Side-chain changes in a minibinder against ribosomal RNA large subunit methyltransferase H

The starting design is a 66-residue, three-helix minibinder that rests mainly through its second and third helices on ribosomal RNA large subunit methyltransferase H from an Acidiferrobacteraceae bacterium. All structures are predicted, and each effect comes from comparing computed interfaces, not from measurement.

Target sequence: MRVLVIAVGDRGPKWVTESCKTYANRLGKPWIIELKEISTERRGNNAHIGKIISAEGSRILAAIPNDYHIVALDQKGDQFTTEKLSDFFLQWTENSQNVAFLVGGPDGLSADVLEGADKVWALSQFTMASSVARLVIFEQIYRAISILRGLPYHRSSG

Starting binder sequence: MVDVEKLSDEEFLEYLEKQLKERDPEAGPTPEKEKFLQNNMKAYYEAWKELKKEGKANAFVKLLFQ

Folding the sequences together gives this model.
Amino acid sequence: MRVLVIAVGDRGPKWVTESCKTYANRLGKPWIIELKEISTERRGNNAHIGKIISAEGSRILAAIPNDYHIVALDQKGDQFTTEKLSDFFLQWTENSQNVAFLVGGPDGLSADVLEGADKVWALSQFTMASSVARLVIFEQIYRAISILRGLPYHRSSG
Amino acid sequence: MVDVEKLSDEEFLEYLEKQLKERDPEAGPTPEKEKFLQNNMKAYYEAWKELKKEGKANAFVKLLFQ
Repeated sequence: MRVLVIAVGDRGPKWVTESCKTYANRLGKPWIIELKEISTERRGNNAHIGKIISAEGSRILAAIPNDYHIVALDQKGDQFTTEKLSDFFLQWTENSQNVAFLVGGPDGLSADVLEGADKVWALSQFTMASSVARLVIFEQIYRAISILRGLPYHRSSG
Repeated sequence: MVDVEKLSDEEFLEYLEKQLKERDPEAGPTPEKEKFLQNNMKAYYEAWKELKKEGKANAFVKLLFQ
């Protein structure tokens, strides 16, 4: 299955990007983790925050491949634990369901993105720089999948 | 729980190294494990410095290592 993390904002420091790649490389099959960065462009001297958020939202929606389950990460979303995330990754893996995690810019995700999402979760109750948020979501994915790697796949409750 | 708002930089780096090593229980250093540790140490230390200025460092550490 594929996990696509779409993050809005400038490229972070080199060590953040390298850490994200290291997380992805350590997971191994059957999980493929990818990062896609959406840059923000500013009009000359009159850009409006609302227009920036809307443009970012359109780029995010265009970047999501068909048939991906969409998890929007928004401060007002539902909180989740590592155990809960691990349970969802088990289900997604068993069903070969690809998933996209969406990380907005400093002003959050657009209403269109949030309305289109299958789940809206809170990564944290506080604002983080986009580069830090990327690292945290990769850590959370790595941790959740690591729990799955410790379980017997044919263990049956069924 | 450790109050990371009260740690010096050196104390936080020691705390962080301990936490990251405990989360990777596989024995033996490899170049991949060392690179992973170094990259995460650097990234989380820089994030801690910024979040400490806003009084958010304890919440950040809880999110990472809860």

In helix 2, binder F36 lies against target T22, Y23 and R26, while binder Y44 hydrogen-bonds to target Y23. Helix 3 covers target F126, V132 and V136. Binder R23 and D24 form salt bridges with target E139 and R26, respectively. Each step makes changes to the best binder so far, called the parent.

Step 1 introduces E32W/F65Q. Binder E32 has no stable contact, and F65 only grazes target R143. The modelled interface deteriorates, and the pair is dropped. The variant cannot be placed reliably, and the sparse original contacts do not explain why.

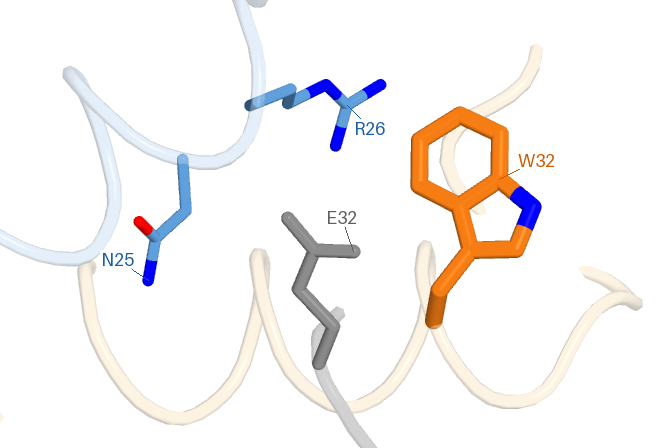
E32W near target N25 and R26, with the old side chain gray, the new one orange and target residues blue. Dashes in these pictures mark polar contacts in a single prediction; the text goes by what most predictions agree on, which may be fewer bonds.

Step 2 tests Y44D/E46I. Binder Y44 bonds to target Y23 and rests on L135, while binder E46 brushes target W15. The pair is predicted to be damaging, and no dependable pose emerges. Replacing an aromatic ring with a short carboxylate beside a leucine is a plausible cause, although E46I may contribute.

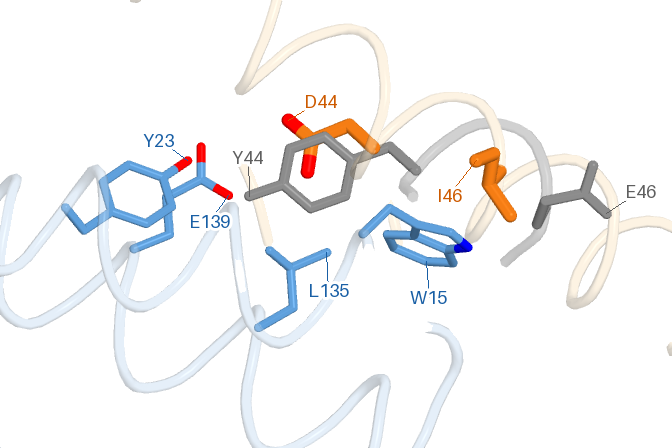
Y44D/E46I with target W15, Y23, L135 and E139.

Step 3 makes Q19K/K33S, at positions with no persistent target contact. The modelled interface improves, and this variant becomes the parent. Binder K19 makes no steady contact here, S33 lightly meets target R26, and binder L51 loses its packing on target F126. Removing a positive charge near the target arginine may help, but the changes are not separated.

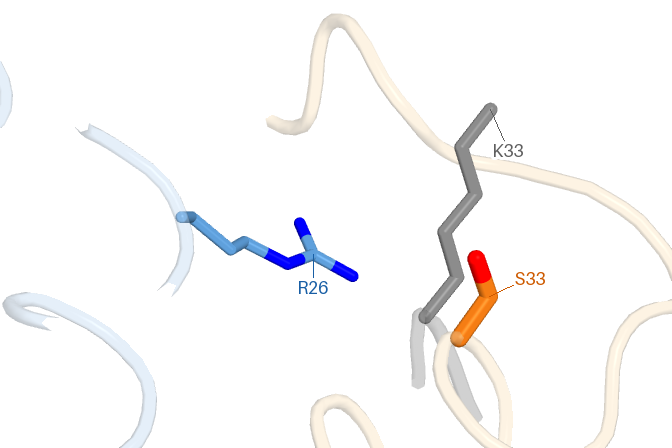
K33S beside target R26.

In step 4, N40I/Y44F alters two hydrogen-bonding residues: binder N40 bonds to target S19, and binder Y44 bonds to target Y23 while touching L135. The combination is predicted to be advantageous and is carried forward. Binder I40 now packs against target T22 and Y23, and binder F44 against target L135 and E139. Binder F36 also reaches target Y142, and binder N39 bonds to target T22. This face appears to suit nonpolar packing better than the original polar contacts, though neither change can be credited alone.

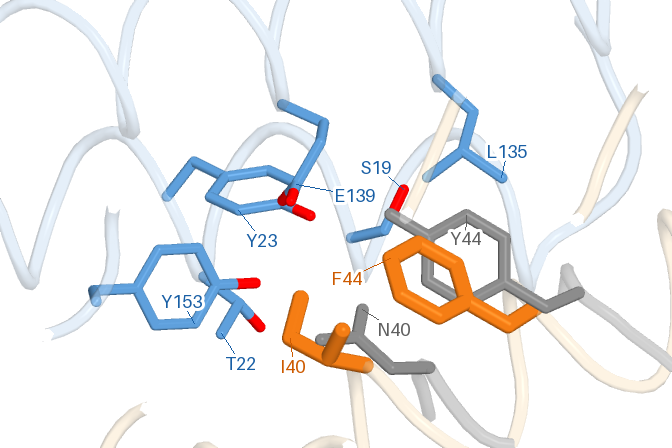
N40I/Y44F with target S19, T22, Y23, L135, E139 and Y153.

Step 5 applies P29K/E34D to a loop residue and a helix 2 residue, neither in steady contact with the target. The modelled interface improves, and both changes are kept. The new side chains also stay clear of the target, so contacts offer no explanation.

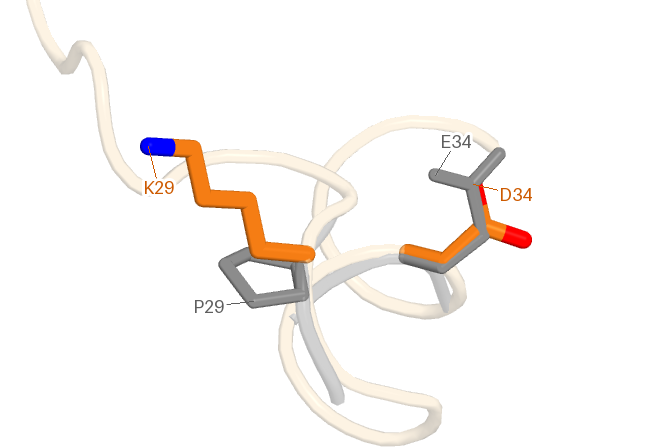
P29K/E34D, with no target residue close enough to draw.

Step 6 tries E54Q/L63F. Binder E54 has no regular partner, whereas L63 sits on target F126 and V136. The modelled interface deteriorates, and the parent stands. Binder F63 retains target V136 but trades F126 for L123, S124 and Q140, and binder K56 loses a hydrogen bond to target T127. The ring may fit this spot less well than leucine despite its wider reach.

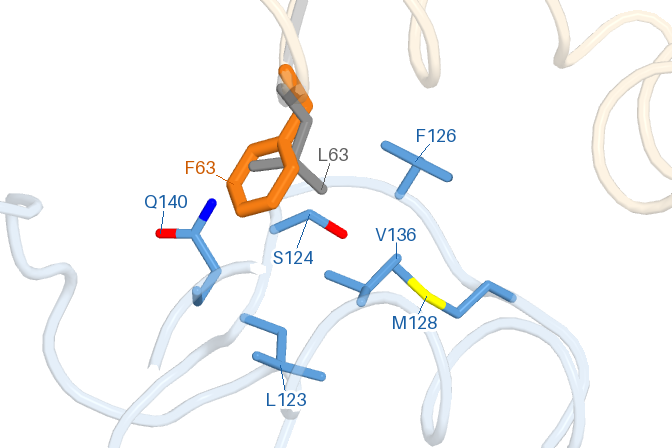
L63F among target L123, S124, F126, M128, V136 and Q140.

Step 7 introduces M41K/Y45H at helix 2 positions without lasting target contacts. The pair is predicted to be advantageous and joins the parent. Neither new residue engages the target, and binder R23 stops packing against target R143. The contacts give no clear reason for the gain.

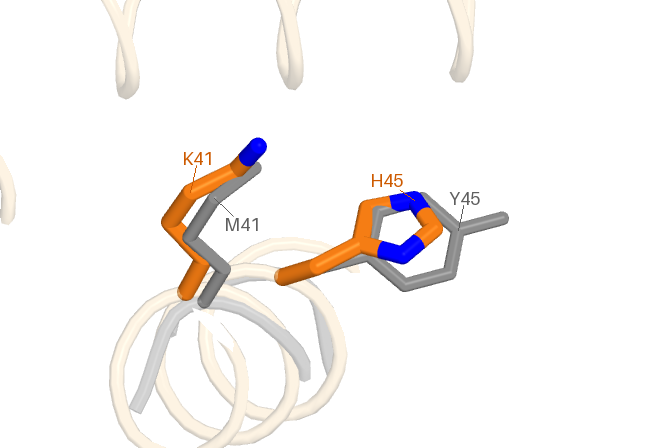
M41K/Y45H, with no target residue near enough to show.

Step 8 tests F36Q/A47G. Binder F36 is surrounded by target T22, Y23, R26, Y142 and Y153, and binder A47 touches target W15 and V132. The modelled interface deteriorates sharply, leaving no trustworthy pose, and the variant is discarded. Glutamine probably cannot replace the ring in this aromatic cluster, while glycine removes a packing methyl group and tends to weaken helices.

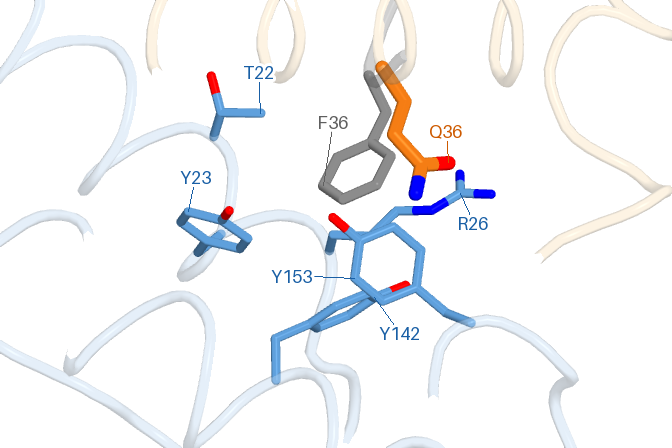
F36Q, laid onto the parent's pose, with target T22, Y23, R26, Y142 and Y153.

Step 9 makes R23K/L63V. Binder R23, though near positively charged target R143, pairs with E139 and both packs against Y153 and R155 and bonds to their backbone. Binder L63 covers target F126 and V136. These changes are predicted to be severely damaging and are not kept. Binder K23 holds target Y153 and remains near R143, but loses E139 and R155. Binder V63 makes only backbone hydrogen bonds, to target Q140 and R143. Lysine likely cannot bridge as many partners as arginine's branched tip, and valine may be too short.

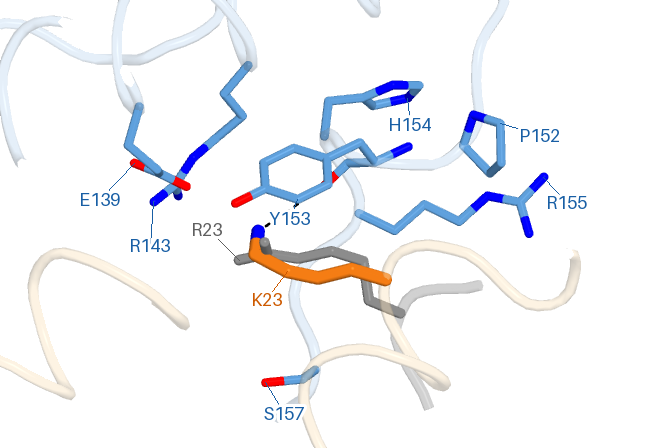
R23K with target E139, R143, P152, Y153, H154, R155 and S157.

Step 10 examines F44Y/A47Q. Binder F44 lies on target L135 and E139, and binder A47 on target W15 and V132. The modelled interface deteriorates markedly, so the parent is retained. The binder shifts: its Y44 meets target V132 and L135, and its Q47 leaves target W15 for M128 and the A129 backbone while keeping V132. Binder K19, which contacts target S157 in the parent, lets go. Since tyrosine at 44 is compatible with the starting pose, crowding by glutamine is the likelier cause of the shift.

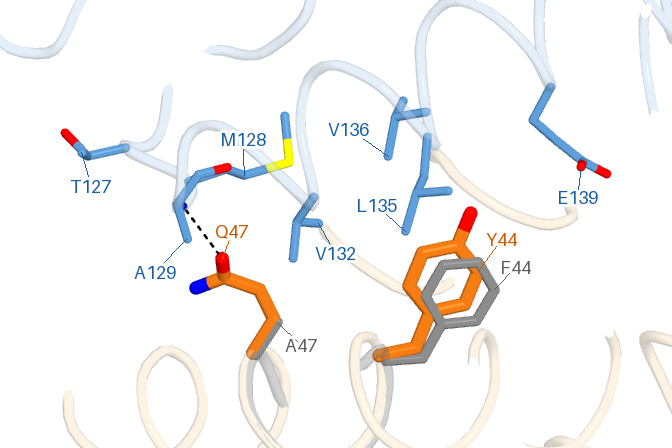
F44Y/A47Q with target T127, M128, A129, V132, L135, V136 and E139, the parent laid onto the new pose.

Step 11 applies F36D/A59L. Binder F36 occupies the cluster around target Y23, and binder A59 touches target F126. The pair is predicted to be damaging and is set aside. Binder D36 gains a salt bridge with target R26 and keeps T22, but loses Y23, Y142 and Y153. Binder L59 still meets target F126. The charge pair apparently does not make up for the aromatic packing.

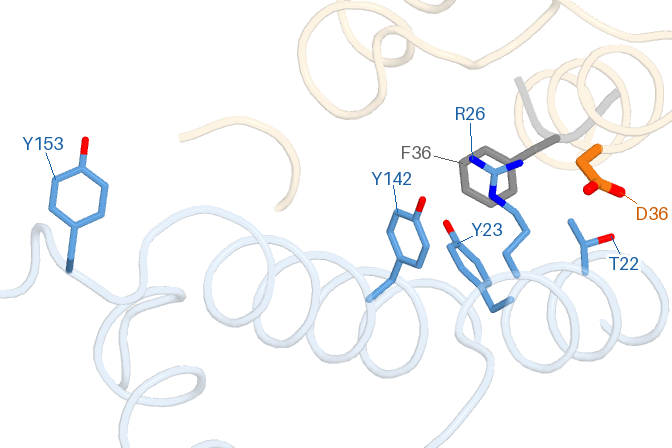
F36D with target T22, Y23, R26, Y142 and Y153.

Step 12 tries E46W/F65R. Binder E46 rests on target W15, and the backbone of binder F65 bonds to that of target S157. The modelled interface deteriorates greatly, and neither change is adopted. Binder W46 spreads over target P13, W15, V16, S131 and V132, but the pose moves, and binder R65 merely skims target R143. Binder K19 and R23 lose bonds to the target's C-terminal tail. The bulky indole may gain local packing by displacing the binder.

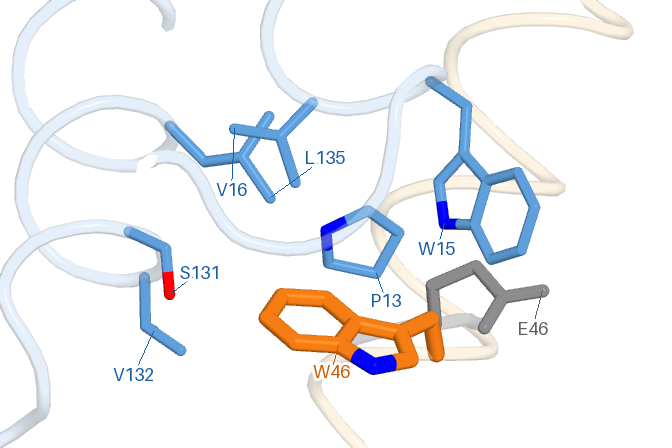
E46W among target P13, W15, V16, S131, V132 and L135.

Step 13 introduces R23D/F65L. Binder R23 links target E139 to the tail at Y153 and R155, and binder F65 holds target S157 through its backbone. The predicted damage is large, and the parent stays. Binder D23 forms a salt bridge with target R143 but gives up arginine's other partners, and binder L65 has no stable contact. Relieving the like-charge contact seems to matter less than holding the tail.

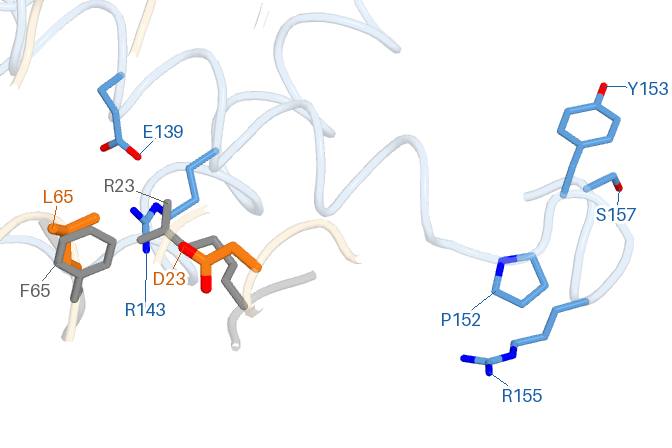
R23D/F65L with target E139, R143, P152, Y153, R155 and S157.

Step 14 tests F36H/L63D, replacing the binder's ring beside target Y23, Y142 and Y153 and its leucine on target F126 and V136. The modelled interface deteriorates steeply, and the variant is dropped. In a shifted pose, binder H36 keeps target T22, Y23 and R26 and adds S19, but misses Y142 and Y153. Binder D63 bonds instead to target Q79, S124 and the Q125 backbone. Both nonpolar patches seem poorly served by polar replacements.

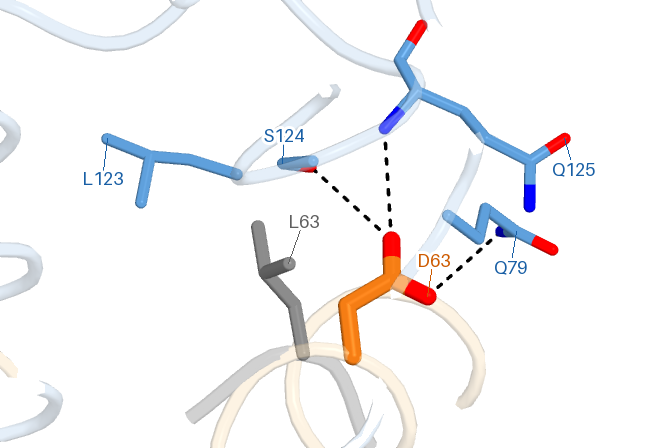
L63D with target Q79, L123, S124 and Q125, the parent laid onto the new pose.

Step 15 makes L20G/F60W. Binder L20 only brushes target Y153, and binder F60 sits loosely by target F126, V132, L135 and V136. The pair is predicted to be strongly damaging and is rejected. Binder G20 has no steady contact, W60 packs only on target F126, and binder K19 and R23 lose bonds to the tail. The original residues may support the binder's own fold, which target contacts would not reveal.

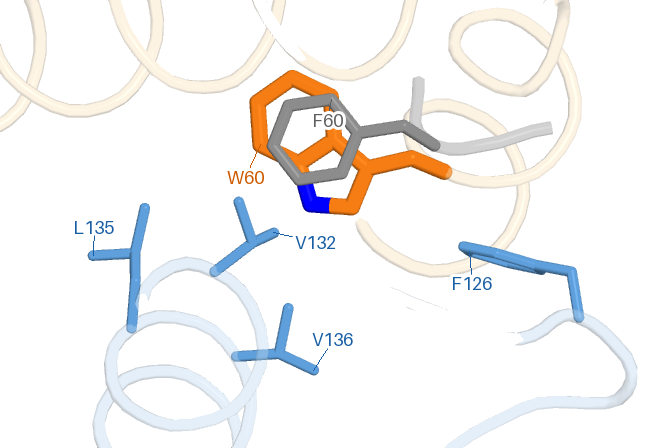
F60W with target F126, V132, L135 and V136.

Step 16 applies S33E/L64D. Binder S33 is marginally in touch with target R26, and the backbone of binder L64 bonds to target R143. The modelled interface deteriorates substantially, leaving the parent in place. Binder E33 and D64 form salt bridges with target R26 and R143, respectively, but D64 also approaches negatively charged target E139, and some tail contacts disappear. Repulsion and the loss of a hydrophobic side chain may outweigh the new charge pairs.

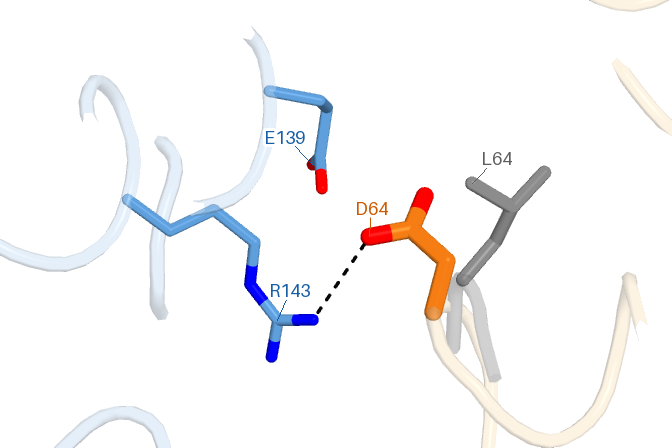
L64D with target E139 and R143.

Step 17 tries E22Q/A59R. Binder E22 bonds to the backbone of target G158, and binder A59 touches target F126. These changes are predicted to be damaging and are not retained. Binder Q22 only grazes target S157, while binder R59 keeps target F126 and adds a bond to the Q125 backbone. The lost tail bond may be responsible, although both larger residues tried at 59 occur in poorer designs.

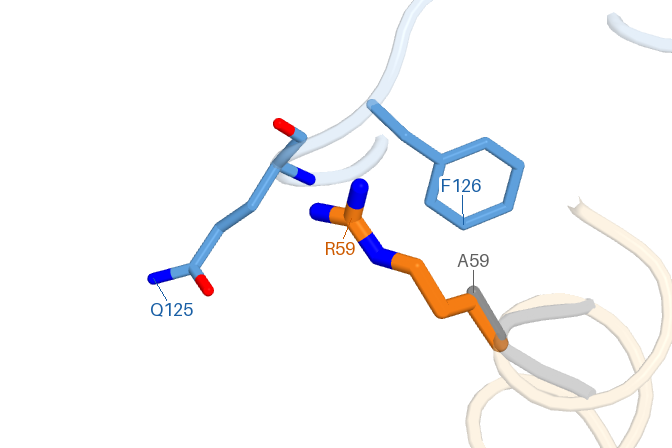
A59R beside target Q125 and F126.

Step 18 examines F44L/K56Q. Binder F44 spans target L135 and E139, while binder K56 lies on target F126 and bonds to the side chain and backbone of T127. The modelled interface deteriorates heavily, and the pair is discarded. Binder L44 keeps only target L135, and binder Q56 only target F126. Leucine probably covers less surface than the ring, and glutamine may lack lysine's reach.

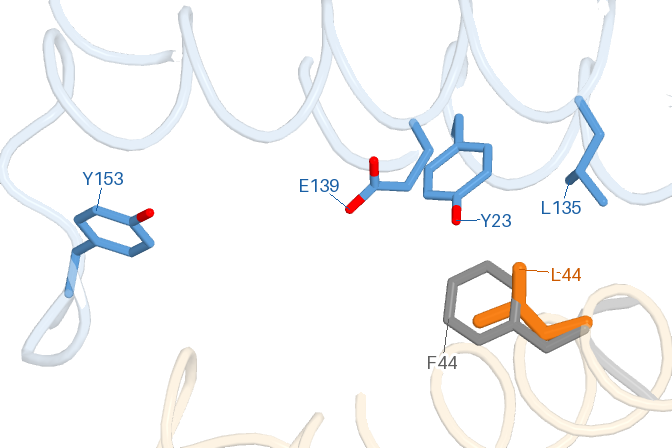
F44L with target Y23, L135, E139 and Y153.

The best design is the product of step 7, carrying Q19K/P29K/K33S/E34D/N40I/M41K/Y44F/Y45H. Its modelled interface is confidently predicted and greatly improved over the start.

Final binder sequence: MVDVEKLSDEEFLEYLEKKLKERDPEAGKTPESDKFLQNIKKAFHEAWKELKKEGKANAFVKLLFQ

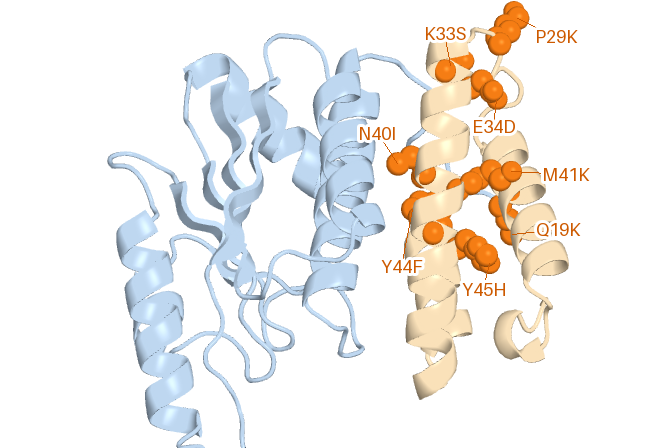
The final complex, with the target pale blue, the binder pale orange and side chains that differ from the start as orange spheres.

Because changes come in pairs, preferences at single positions remain inferences. Along helix 2, the predictions favor phenylalanine at 36 in the cluster of target Y23, Y142 and Y153, isoleucine at 40 against target T22 and Y23, phenylalanine at 44 over target L135, and a small alanine at 47 by target W15 and V132. Along helix 3, they favor lysine at 56 for target T127, alanine at 59 and leucine at 63 around target F126, and the original residues at 60, 64 and 65.

The predictions also favor arginine at binder position 23, linking target E139 to the tail, which binder K19, E22 and the backbones of F65 and Q66 help to hold. They disfavor polar replacements at 36 and 63, glycine in the helices, added bulk at 46, 47 or 60, and salt bridges gained at the expense of nonpolar packing or tail contacts.